Recognition of Mycoredoxin 1 by an antibody Fv

The target is Mycoredoxin 1 from Actinomycetes: MSEHEVVVYWRPGCPFCWRLRRGLRRRGLPTREINIWTDPDAAAAVRSVADGNETVPTVVVGDVAMVNPTAGQVIDAVRTQAPELLEQRNTSRGWFSRR

The starting Fv, with VH and VL each numbered sequentially: VH: QLQLQESGPGLVKPSETLTLTCTVSGGSILKRDYLAVWIRQPPGKGLEWIGHIDFREVTFYNPSLKSRVTVSVDTSKNQFSLKLNSVAATDTALYYCARLRIDSDDIVYDIWGQGTLVTVSS VL: QSALTQPASVSGSPGQSITISCTGTSSDFEDDDYVSWYQQHPGKAPELMIYKDNTRPSGVSDRFSGSKSGNTASLTISGLQAEDEADYYCSSFLGDQPGVFGGGTKLTVL

Folding the sequences together gives this model.
């Protein structure tokens, strides 16, 4: 059983947060999304990896923290840190892999 | 029926600060899924995004203008404003205020003001 | 890349179909960024014609359609009419900048 998860720190009204969350959802990546404006411990976690700022989106998986990553960058990190999460994806990659 | 109306000077001298105000009627200026936005269009040229501000007053600016631009909001007056410092002739443009809708499915400019022409001339 | 690339102008005759392209880099569109399209008549503010790549807002004629493939989005206008003569802009993310416009395309109806 994997103990790894992809944690996405976000806030309302952030265009980069919506872009990333949509991109990861479309790629079928399971994530835990935490709104830092309603979770002080989450805000502190973001400050610990974003030079004291509450810069979002911020993604953590395994030992890697990424500030304002693209969906592709997150997938690359997951491929290294927790490849089993890519096996759980409901994407059509296997369905359309004959192409 | 939310409507946006720009106001401010039509003429500004080089090196001075341009200040414009967008007045919102028929609804609240900012909601959770919306940004208040400034856009400009130099004569005969295309649209250029300047900057925007969200309902928690977090700002985003076009990197080419970031050092000179400030966007602010006054929720008590249902207004938001643009300040552009140290203007030059290249800042002559039609200036629009607009609303950018942001949600999980879309990012779109759904409401525009009429635009106001600002000329920078000595 | 600093802008979404559009042709400067396109033209067509009444009744024809025309297509306006909007090209980003592969990295710009590989994040599934939606494209929106705006029509601007002279002296008027832009109006939304297409959003989410291919969706028309209420009140926009079904002569307008949008598509996106690879790093190119397209606006197609069928049954061209004189009132379609206007400037057209695409908008999307460009890098980490939301709501960036293409350079614009002037449509002339001959």
């Amino acid at each position: 059983m994997s103990e790894h998860e992809v944690v996405v720190y976000w806030r309302p009204g952030c265009p980069f947060c919506w872009r990333l969350r949509r991109g990861l959802r479309r790629r079928g990546l399971p994530t835990r999304e935490i709104n830092i404006w309603t979770d002080p411990d989450a805000a502190a976690a973001v400050r610990s990896v974003a030079d004291g700022n509450e810069t979002v989106p911020t993604v953590v998986v395994g030992d890697v923290a990424m500030v304002n990553p693209t969906a592709g960058q997150v997938i690359d990190a997951v491929r290294t840190q927790a490849p089993e999460l890519l096996e759980q994806r409901n994407t059509s990659r296997g369905w359309f892999s004959r192409r | 029926q939310l409507q946006l109306q720009e106001s401010g000077p039509g003429l500004v001298k080089p090196s001075e600060t341009l200040t414009l105000t967008c007045t919102v009627s028929g609804g609240s200026i900012l909601k959770r899924d919306y940004l208040a936005v400034w856009i400009r269009q130099p004569p005969g040229k295309g649209l250029e995004w300047i900057g925007h501000i969200d309902f928690r007053e977090v700002t985003f600016y076009n990197p080419s203008l970031k050092s000179r631009v400030t966007v602010s909001v006054d929720t008590s007056k249902n207004q938001f404003s643009l300040k552009l410092n140290s203007v030059a002739a290249t800042d002559t443009a039609l200036y629009y205020c607009a609303r950018l809708r942001i949600d999980s499915d879309d990012i779109v400019y759904d409401i525009w003001g009429q635009g106001t022409l600002v000329t920078v001339s000595s | 890349q600093s802008a979404l690339t559009q042709p400067a102008s396109v033209s067509g005759s009444p009744g024809q179909s025309i297509t306006i392209s909007c090209t980003g880099t592969s990295s710009d569109f590989e994040d599934d960024d939606y494209v929106s399209w705006y029509q601007q008549h002279p002296g008027k503010a832009p109006e939304l014609m297409i959003y989410k790549d291919n969706t028309r807002p209420s009140g926009v004629s079904d002569r307008f359609s949008g598509s996106k493939s690879g790093n190119t989005a397209s606006l197609t206008i069928s049954g061209l009419q004189a009132e379609d003569e206007a400037d057209y802009y695409c908008s999307s993310f460009l890098g980490d900048q939301p709501g960036v416009f293409g350079g614009g395309t002037k449509l002339t109806v001959l």

Nothing here has been assayed; all structures and effects on binding are a model's predictions.

1. VH I102M alters a CDR-H3 isoleucine that rests against P15 and W18 in a target helix. Predicted binding is essentially unchanged, and the starting design remains the parent sequence. Methionine keeps both contacts and reaches target G13, while VH I107 replaces VH S104 against W18. Either hydrophobic side chain seems to suit this patch.

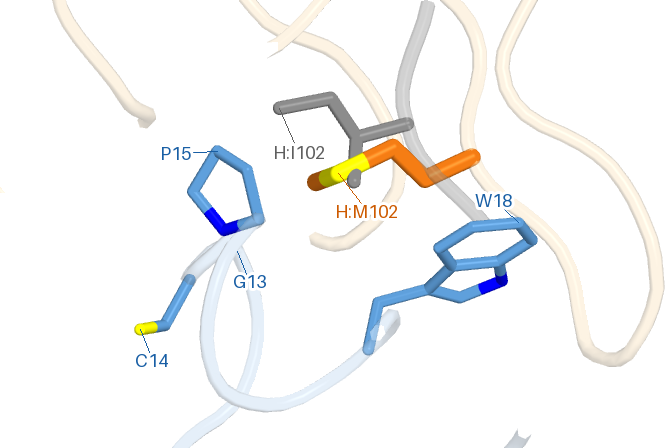
VH I102M beside target G13, P15 and W18, with the old side chain gray, the new one orange and target residues blue. Throughout, dashed lines are the polar contacts of just the one model drawn; only those that persist from model to model count as bonds in the text.

2. VL F93Q + VL D96W changes two CDR-L3 residues: the phenylalanine lies against target P15, F16 and R19, and the aspartate against F16. The mutant is inferior by the score and is set aside. It cannot be placed reliably on the target, so its contacts are unknown. Losing one ring, accommodating a larger one elsewhere, or both may be responsible.

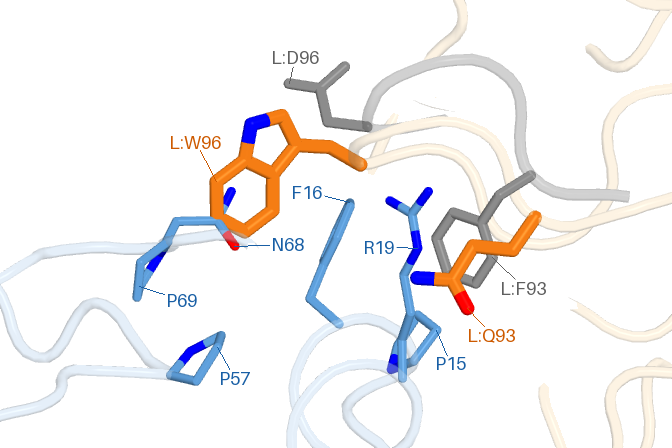
VL F93Q + VL D96W, overlaid on the parent pose near target P15, F16 and R19.

3. VH I102M + VH S104Y + VH D106V reworks CDR-H3, where the isoleucine touches target P15 and W18, the serine touches W18, and the aspartate has no consistent partner. Predicted binding is stronger, and this becomes the parent sequence. The tyrosine lies along target R25 and hydrogen-bonds to it, with a backbone bond as well. Methionine covers G13, P15 and W18, valine grazes W18, and VH I107 settles against that ring. Since methionine alone is neutral, the R25 contacts are a plausible explanation, though the tyrosine is not tested separately.

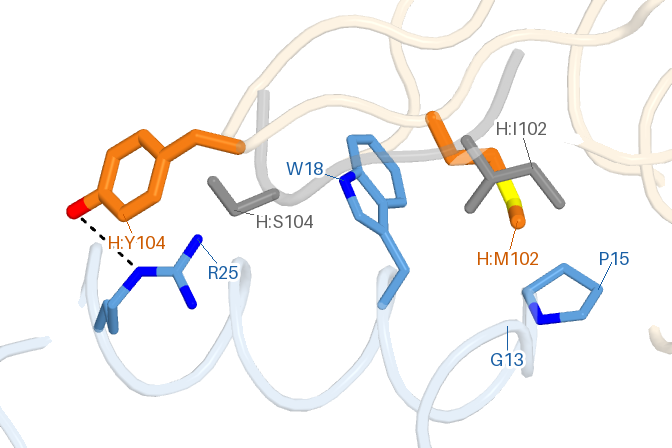
VH I102M and VH S104Y with target G13, P15, W18 and R25.

4. VH V58I enlarges a CDR-H2 valine that contacts the target loop residues R11 and W37. The score hardly moves, so valine stays. Isoleucine touches only W37, and its extra carbon apparently adds no useful packing.

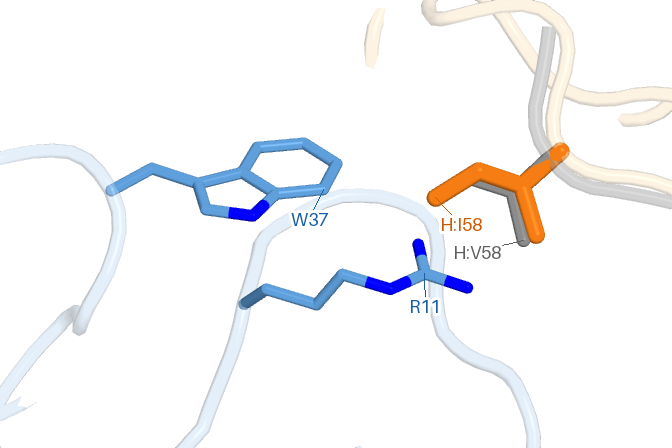
VH V58I with target R11 and W37.

5. VH D54T replaces the CDR-H2 aspartate that forms a salt bridge with target R11. Predicted binding is weaker, and the mutation is dropped. No dependable bound structure emerges. The lost charge pairing may contribute, as may a poor fit of threonine's branched side chain.

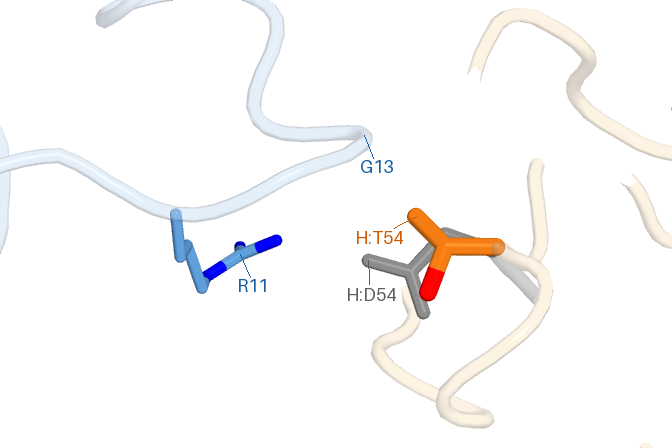
VH D54T near target R11 and G13.

6. VH D105Y + VH I107W + VL D33Y introduces three aromatic rings. In CDR-H3, the aspartate skims target W18 and R22 and the isoleucine rests on W18; the CDR-L1 aspartate pairs with target R19. By the score the mutant is far inferior, and the parent sequence stands. With no reliable pose, crowding near W18 and the loss of two acids facing an arginine-rich helix remain only possible causes.

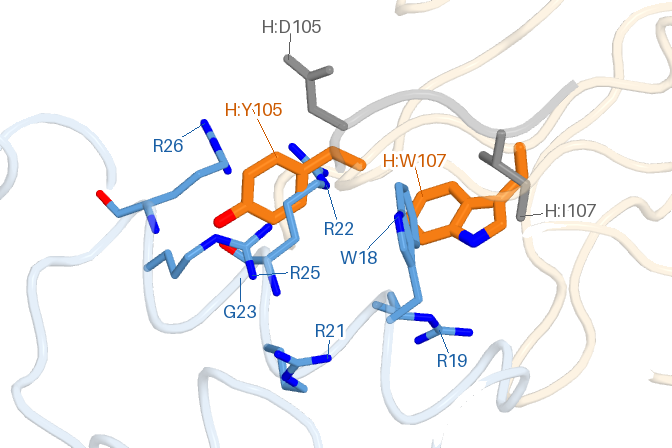
VH D105Y and VH I107W, overlaid on the parent pose near target W18, R19, R22 and R25.

7. VH D54S + VH I107L changes the CDR-H2 salt-bridge partner of target R11 and a CDR-H3 contact with target W18. Predicted binding is about the same, and neither mutation is kept. Serine only brushes R11, leucine maintains the W18 contact, and VH H52 now meets target P15. The salt bridge is thus dispensable in this combination, which suggests that threonine's shape matters in mutant 5, or that other contacts compensate here.

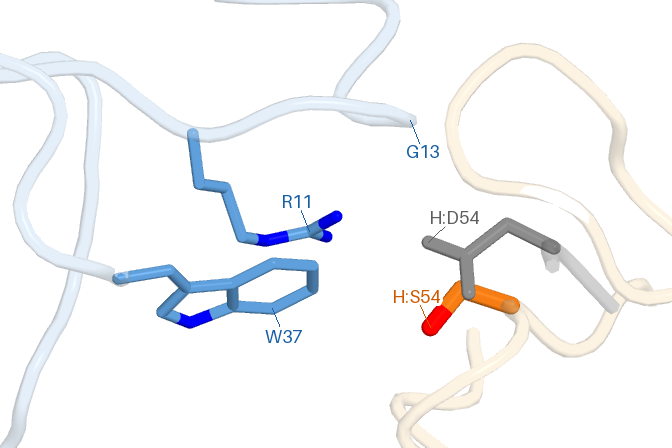
VH D54S with target R11, G13 and W37.

8. VH F60M exchanges the CDR-H2 ring lying against target F16 for a flexible chain. The mutant is level with the parent sequence by the score and is not adopted. Methionine still contacts F16, and VH L35 gains a contact with target G13. Nonpolar surface appears sufficient here, even without a ring.

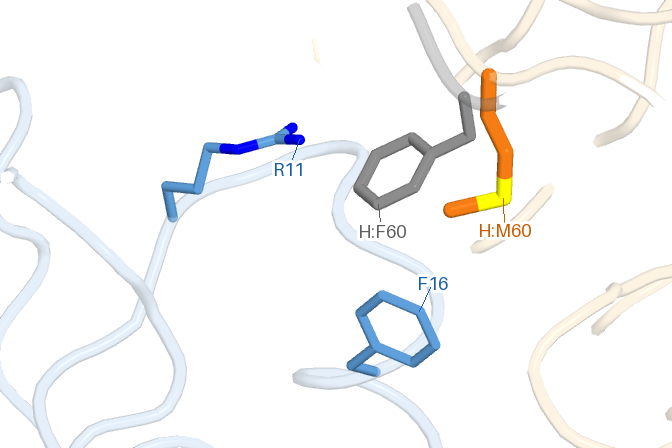
VH F60M with target R11 and F16.

9. VL Y34D puts an acid in place of the CDR-L1 tyrosine that leans on target R22. Predicted binding is much stronger, and the mutant becomes the parent sequence. The aspartate forms salt bridges with both R22 and R26, although one between VL D28 and target R19 is lost. R22 and R26 lie about one helical turn apart, and a carboxylate engaging both probably complements them better than a neutral ring does.

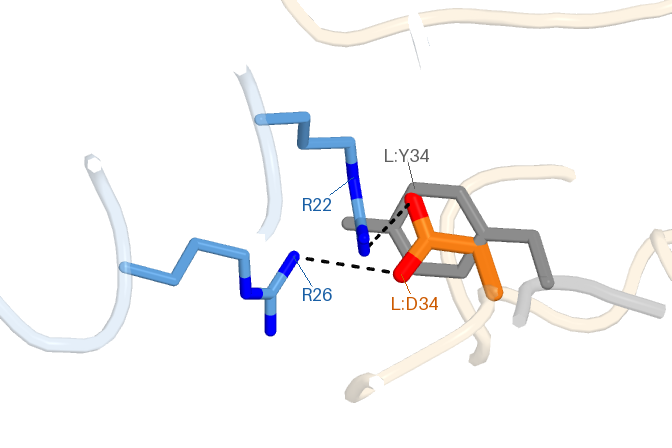
VL Y34D with target R22 and R26.

10. VH M102L + VH V106I + VL F93E alters CDR-H3 and CDR-L3. The methionine covers target G13, P15 and W18, the valine grazes W18, and the phenylalanine contacts P15, F16 and R19. Much weaker binding is predicted, and all three mutations are discarded. The complex is too uncertain to show contacts. A charge against nonpolar P15 and F16 is a likely liability, but the two conservative changes cannot be excluded.

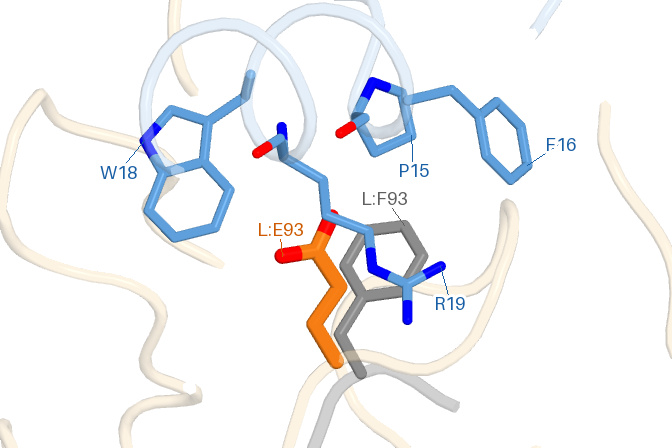
VL F93E, overlaid on the parent pose beside target P15, F16, W18 and R19.

11. VH V58Y + VL F93Q + VL D96W joins a CDR-H2 mutation to the pair from mutant 2. The valine touches target R11, the phenylalanine spans P15, F16 and R19, and the aspartate just reaches F16. The result is inferior by the score and is not kept. Tyrosine meets target W37, tryptophan meets F16, and glutamine contacts P15 and R19 while hydrogen-bonding to the P15 backbone. VL D28 and VL E30 also engage R19. However, VH R32, VH L35 and VH F60 lose their respective contacts with G13, P15 and F16, which may outweigh these additions.

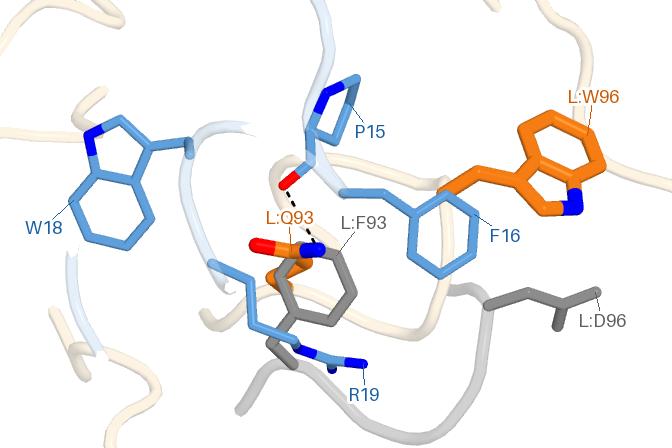
VL F93Q and VL D96W with target P15, F16, W18 and R19.

12. VH D54A + VH F60Y + VH Y104D changes the CDR-H2 partners of target R11 and F16 and the CDR-H3 partner of R25. Predicted binding is weaker, leaving the parent sequence in place. Alanine touches target G13; tyrosine contacts P15 and hydrogen-bonds to R11 and the G13 backbone; aspartate pairs with R21 and retains a backbone bond to R25. Packing is lost between VH L35 and P15, VH F55 and P12, and VL F93 and F16, although that ring gains W18. The new polar bonds seem not to repay the lost packing and R11 salt bridge.

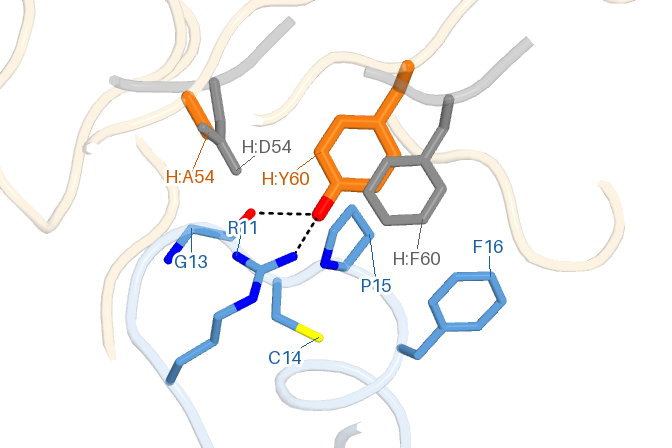
VH F60Y and VH D54A with target R11, G13, P15 and F16.

13. VH L35D makes an acid of the CDR-H1 leucine that sits against target P15. The mutant is far inferior by the score, and leucine is retained. No trustworthy pose is obtained, but the likely cost is stripping water from a carboxylate beside a proline ring that offers it no hydrogen bond.

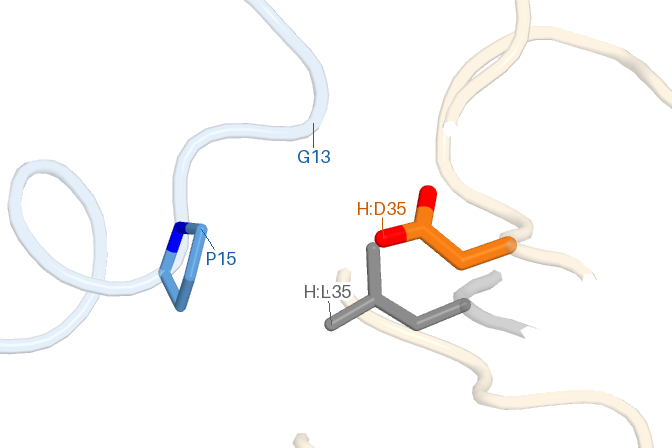
VH L35D near target G13 and P15.

14. VL D31W replaces a CDR-L1 aspartate paired with target R19. Predicted binding shows little change, and the parent sequence is kept. Tryptophan finds no lasting contact, while VL F93 shifts from target F16 to W18. Neighboring acids in the loop may make this salt bridge redundant.

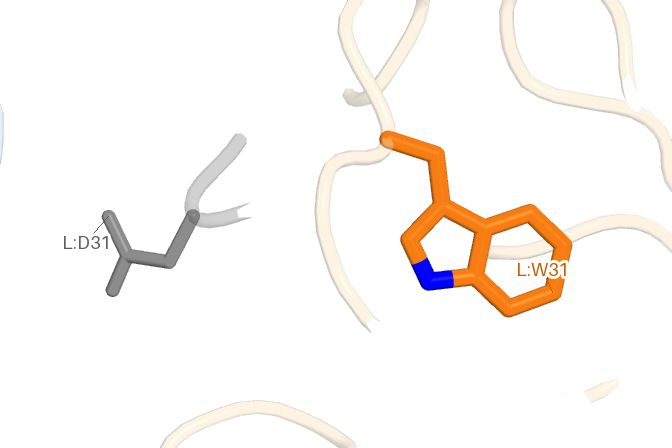
VL D31W, with the parent overlaid on the mutant's pose and no target residue near enough to draw.

15. VH D54R + VL Q97L reverses the CDR-H2 charge paired with target R11 and replaces a CDR-L3 glutamine that lightly touches F16. Predicted binding is far weaker, and the pair is rejected. The binding geometry is unresolved. A long cation facing R11 plausibly brings repulsion and crowding, though the leucine's share is unknown.

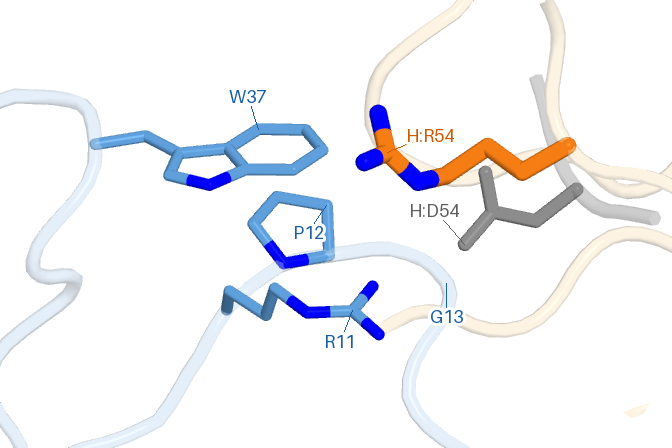
VH D54R near target R11, P12, G13 and W37.

16. VH R32S + VH D33K changes adjacent CDR-H1 residues. The arginine contacts target P12 and shares a backbone-to-backbone hydrogen bond with G13, whereas the aspartate has no regular partner. Superior by the score, the mutant becomes the parent sequence. Serine only grazes P12 and G13, and lysine makes no persistent contact, so the contacts do not explain the gain.

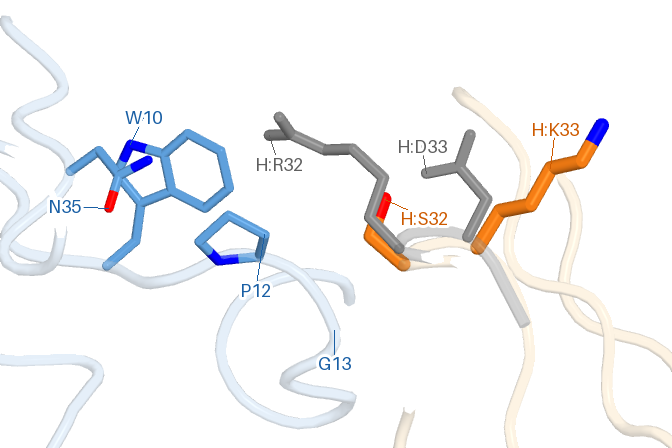
VH R32S + VH D33K with target W10, P12, G13 and N35.

17. VH L35H + VL D34Q + VL G95Q alters the CDR-H1 leucine on target P15, the CDR-L1 acid bridging R22 and R26, and a CDR-L3 glycine whose backbone hydrogen-bonds to R19. Binding is predicted to be much weaker, and none is carried forward. The mutant has no credible placement. Lost nonpolar packing, lost charge pairing and new bulk at the glycine could each contribute.

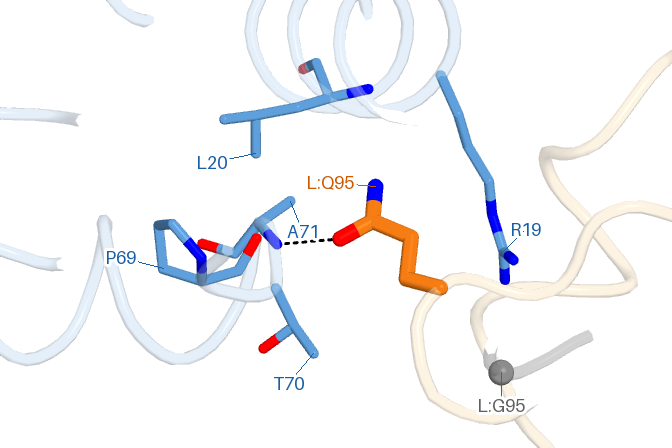
VL G95Q near target R19, L20, P69 and T70.

18. VH D105F + VL D31Y replaces two aspartates. The first, in CDR-H3, skirts target W18, R22, R25 and R26; the second, in CDR-L1, now forms salt bridges with R19 and R27. The mutant is inferior by the score and is set aside. Phenylalanine merely brushes W18 and R22, tyrosine makes a backbone hydrogen bond to R26, and VL E30 loses its backbone bond to R27. Since tryptophan is tolerated at VL 31 in mutant 14, the cost may lie at VH 105, in the R27 contacts, or in removing two acids together.

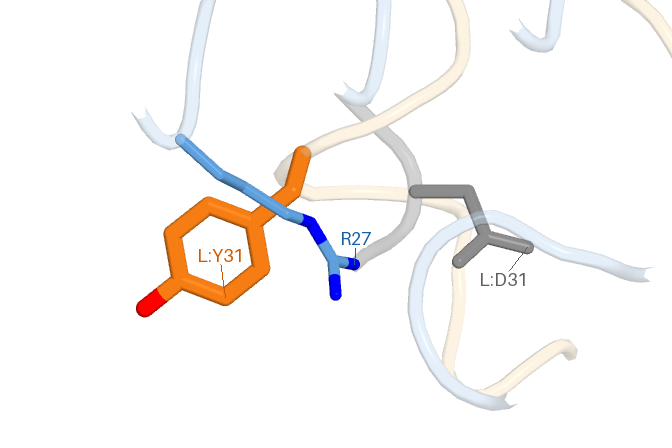
VL D31Y near target R27, with the parent overlaid on the mutant's pose.

The best design is mutant 16, which carries VH R32S + VH D33K + VH I102M + VH S104Y + VH D106V + VL Y34D. Its predicted binding is much stronger than that of the starting Fv, and its interface is modelled with moderate confidence.

Its sequence is: VH: QLQLQESGPGLVKPSETLTLTCTVSGGSILKSKYLAVWIRQPPGKGLEWIGHIDFREVTFYNPSLKSRVTVSVDTSKNQFSLKLNSVAATDTALYYCARLRMDYDVIVYDIWGQGTLVTVSS VL: QSALTQPASVSGSPGQSITISCTGTSSDFEDDDDVSWYQQHPGKAPELMIYKDNTRPSGVSDRFSGSKSGNTASLTISGLQAEDEADYYCSSFLGDQPGVFGGGTKLTVL

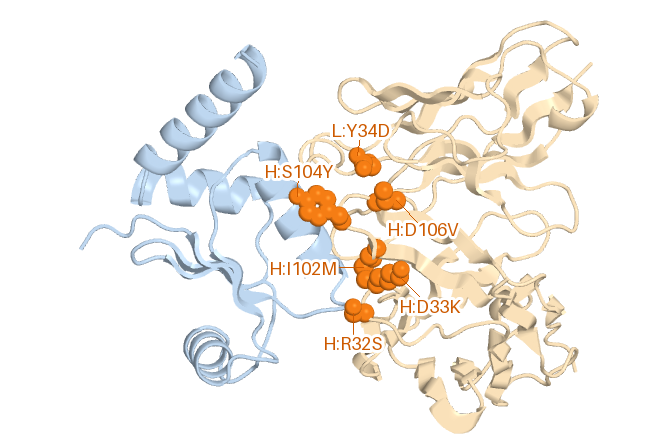
The final complex, with the target pale blue, the Fv pale orange and side chains that differ from the start as orange spheres.

The predictions favor a binder that meets this target's helical arginines with acids. The clearest case is aspartate at VL 34, bridging target R22 and R26. VL D33 pairs with R19, and the more replaceable VL D31 with R19 and R27. Target R25 is served by tyrosine at VH 104, favored as part of a combined CDR-H3 change.

Over target P15, F16 and W18, the predictions favor nonpolar side chains: leucine at VH 35, phenylalanine at VL 93, phenylalanine or methionine at VH 60, methionine or isoleucine at VH 102, and isoleucine or leucine at VH 107. At the target loops, VH F55 and VH R56 cover W37, and VH 54 suits a short residue facing R11, aspartate or possibly serine. VH S32 and VH K33 are favored together, for no evident structural reason.

The predictions disfavor an acid at VH 35 and threonine at VH 54. On the less direct evidence of combined mutations, they also disfavor arginine at VH 54, polar residues at VL 93, and trading several acids for aromatic rings near the target's arginines. Extra hydrogen bonds appear to be a poor exchange when they come at the expense of packing around target P15 and F16.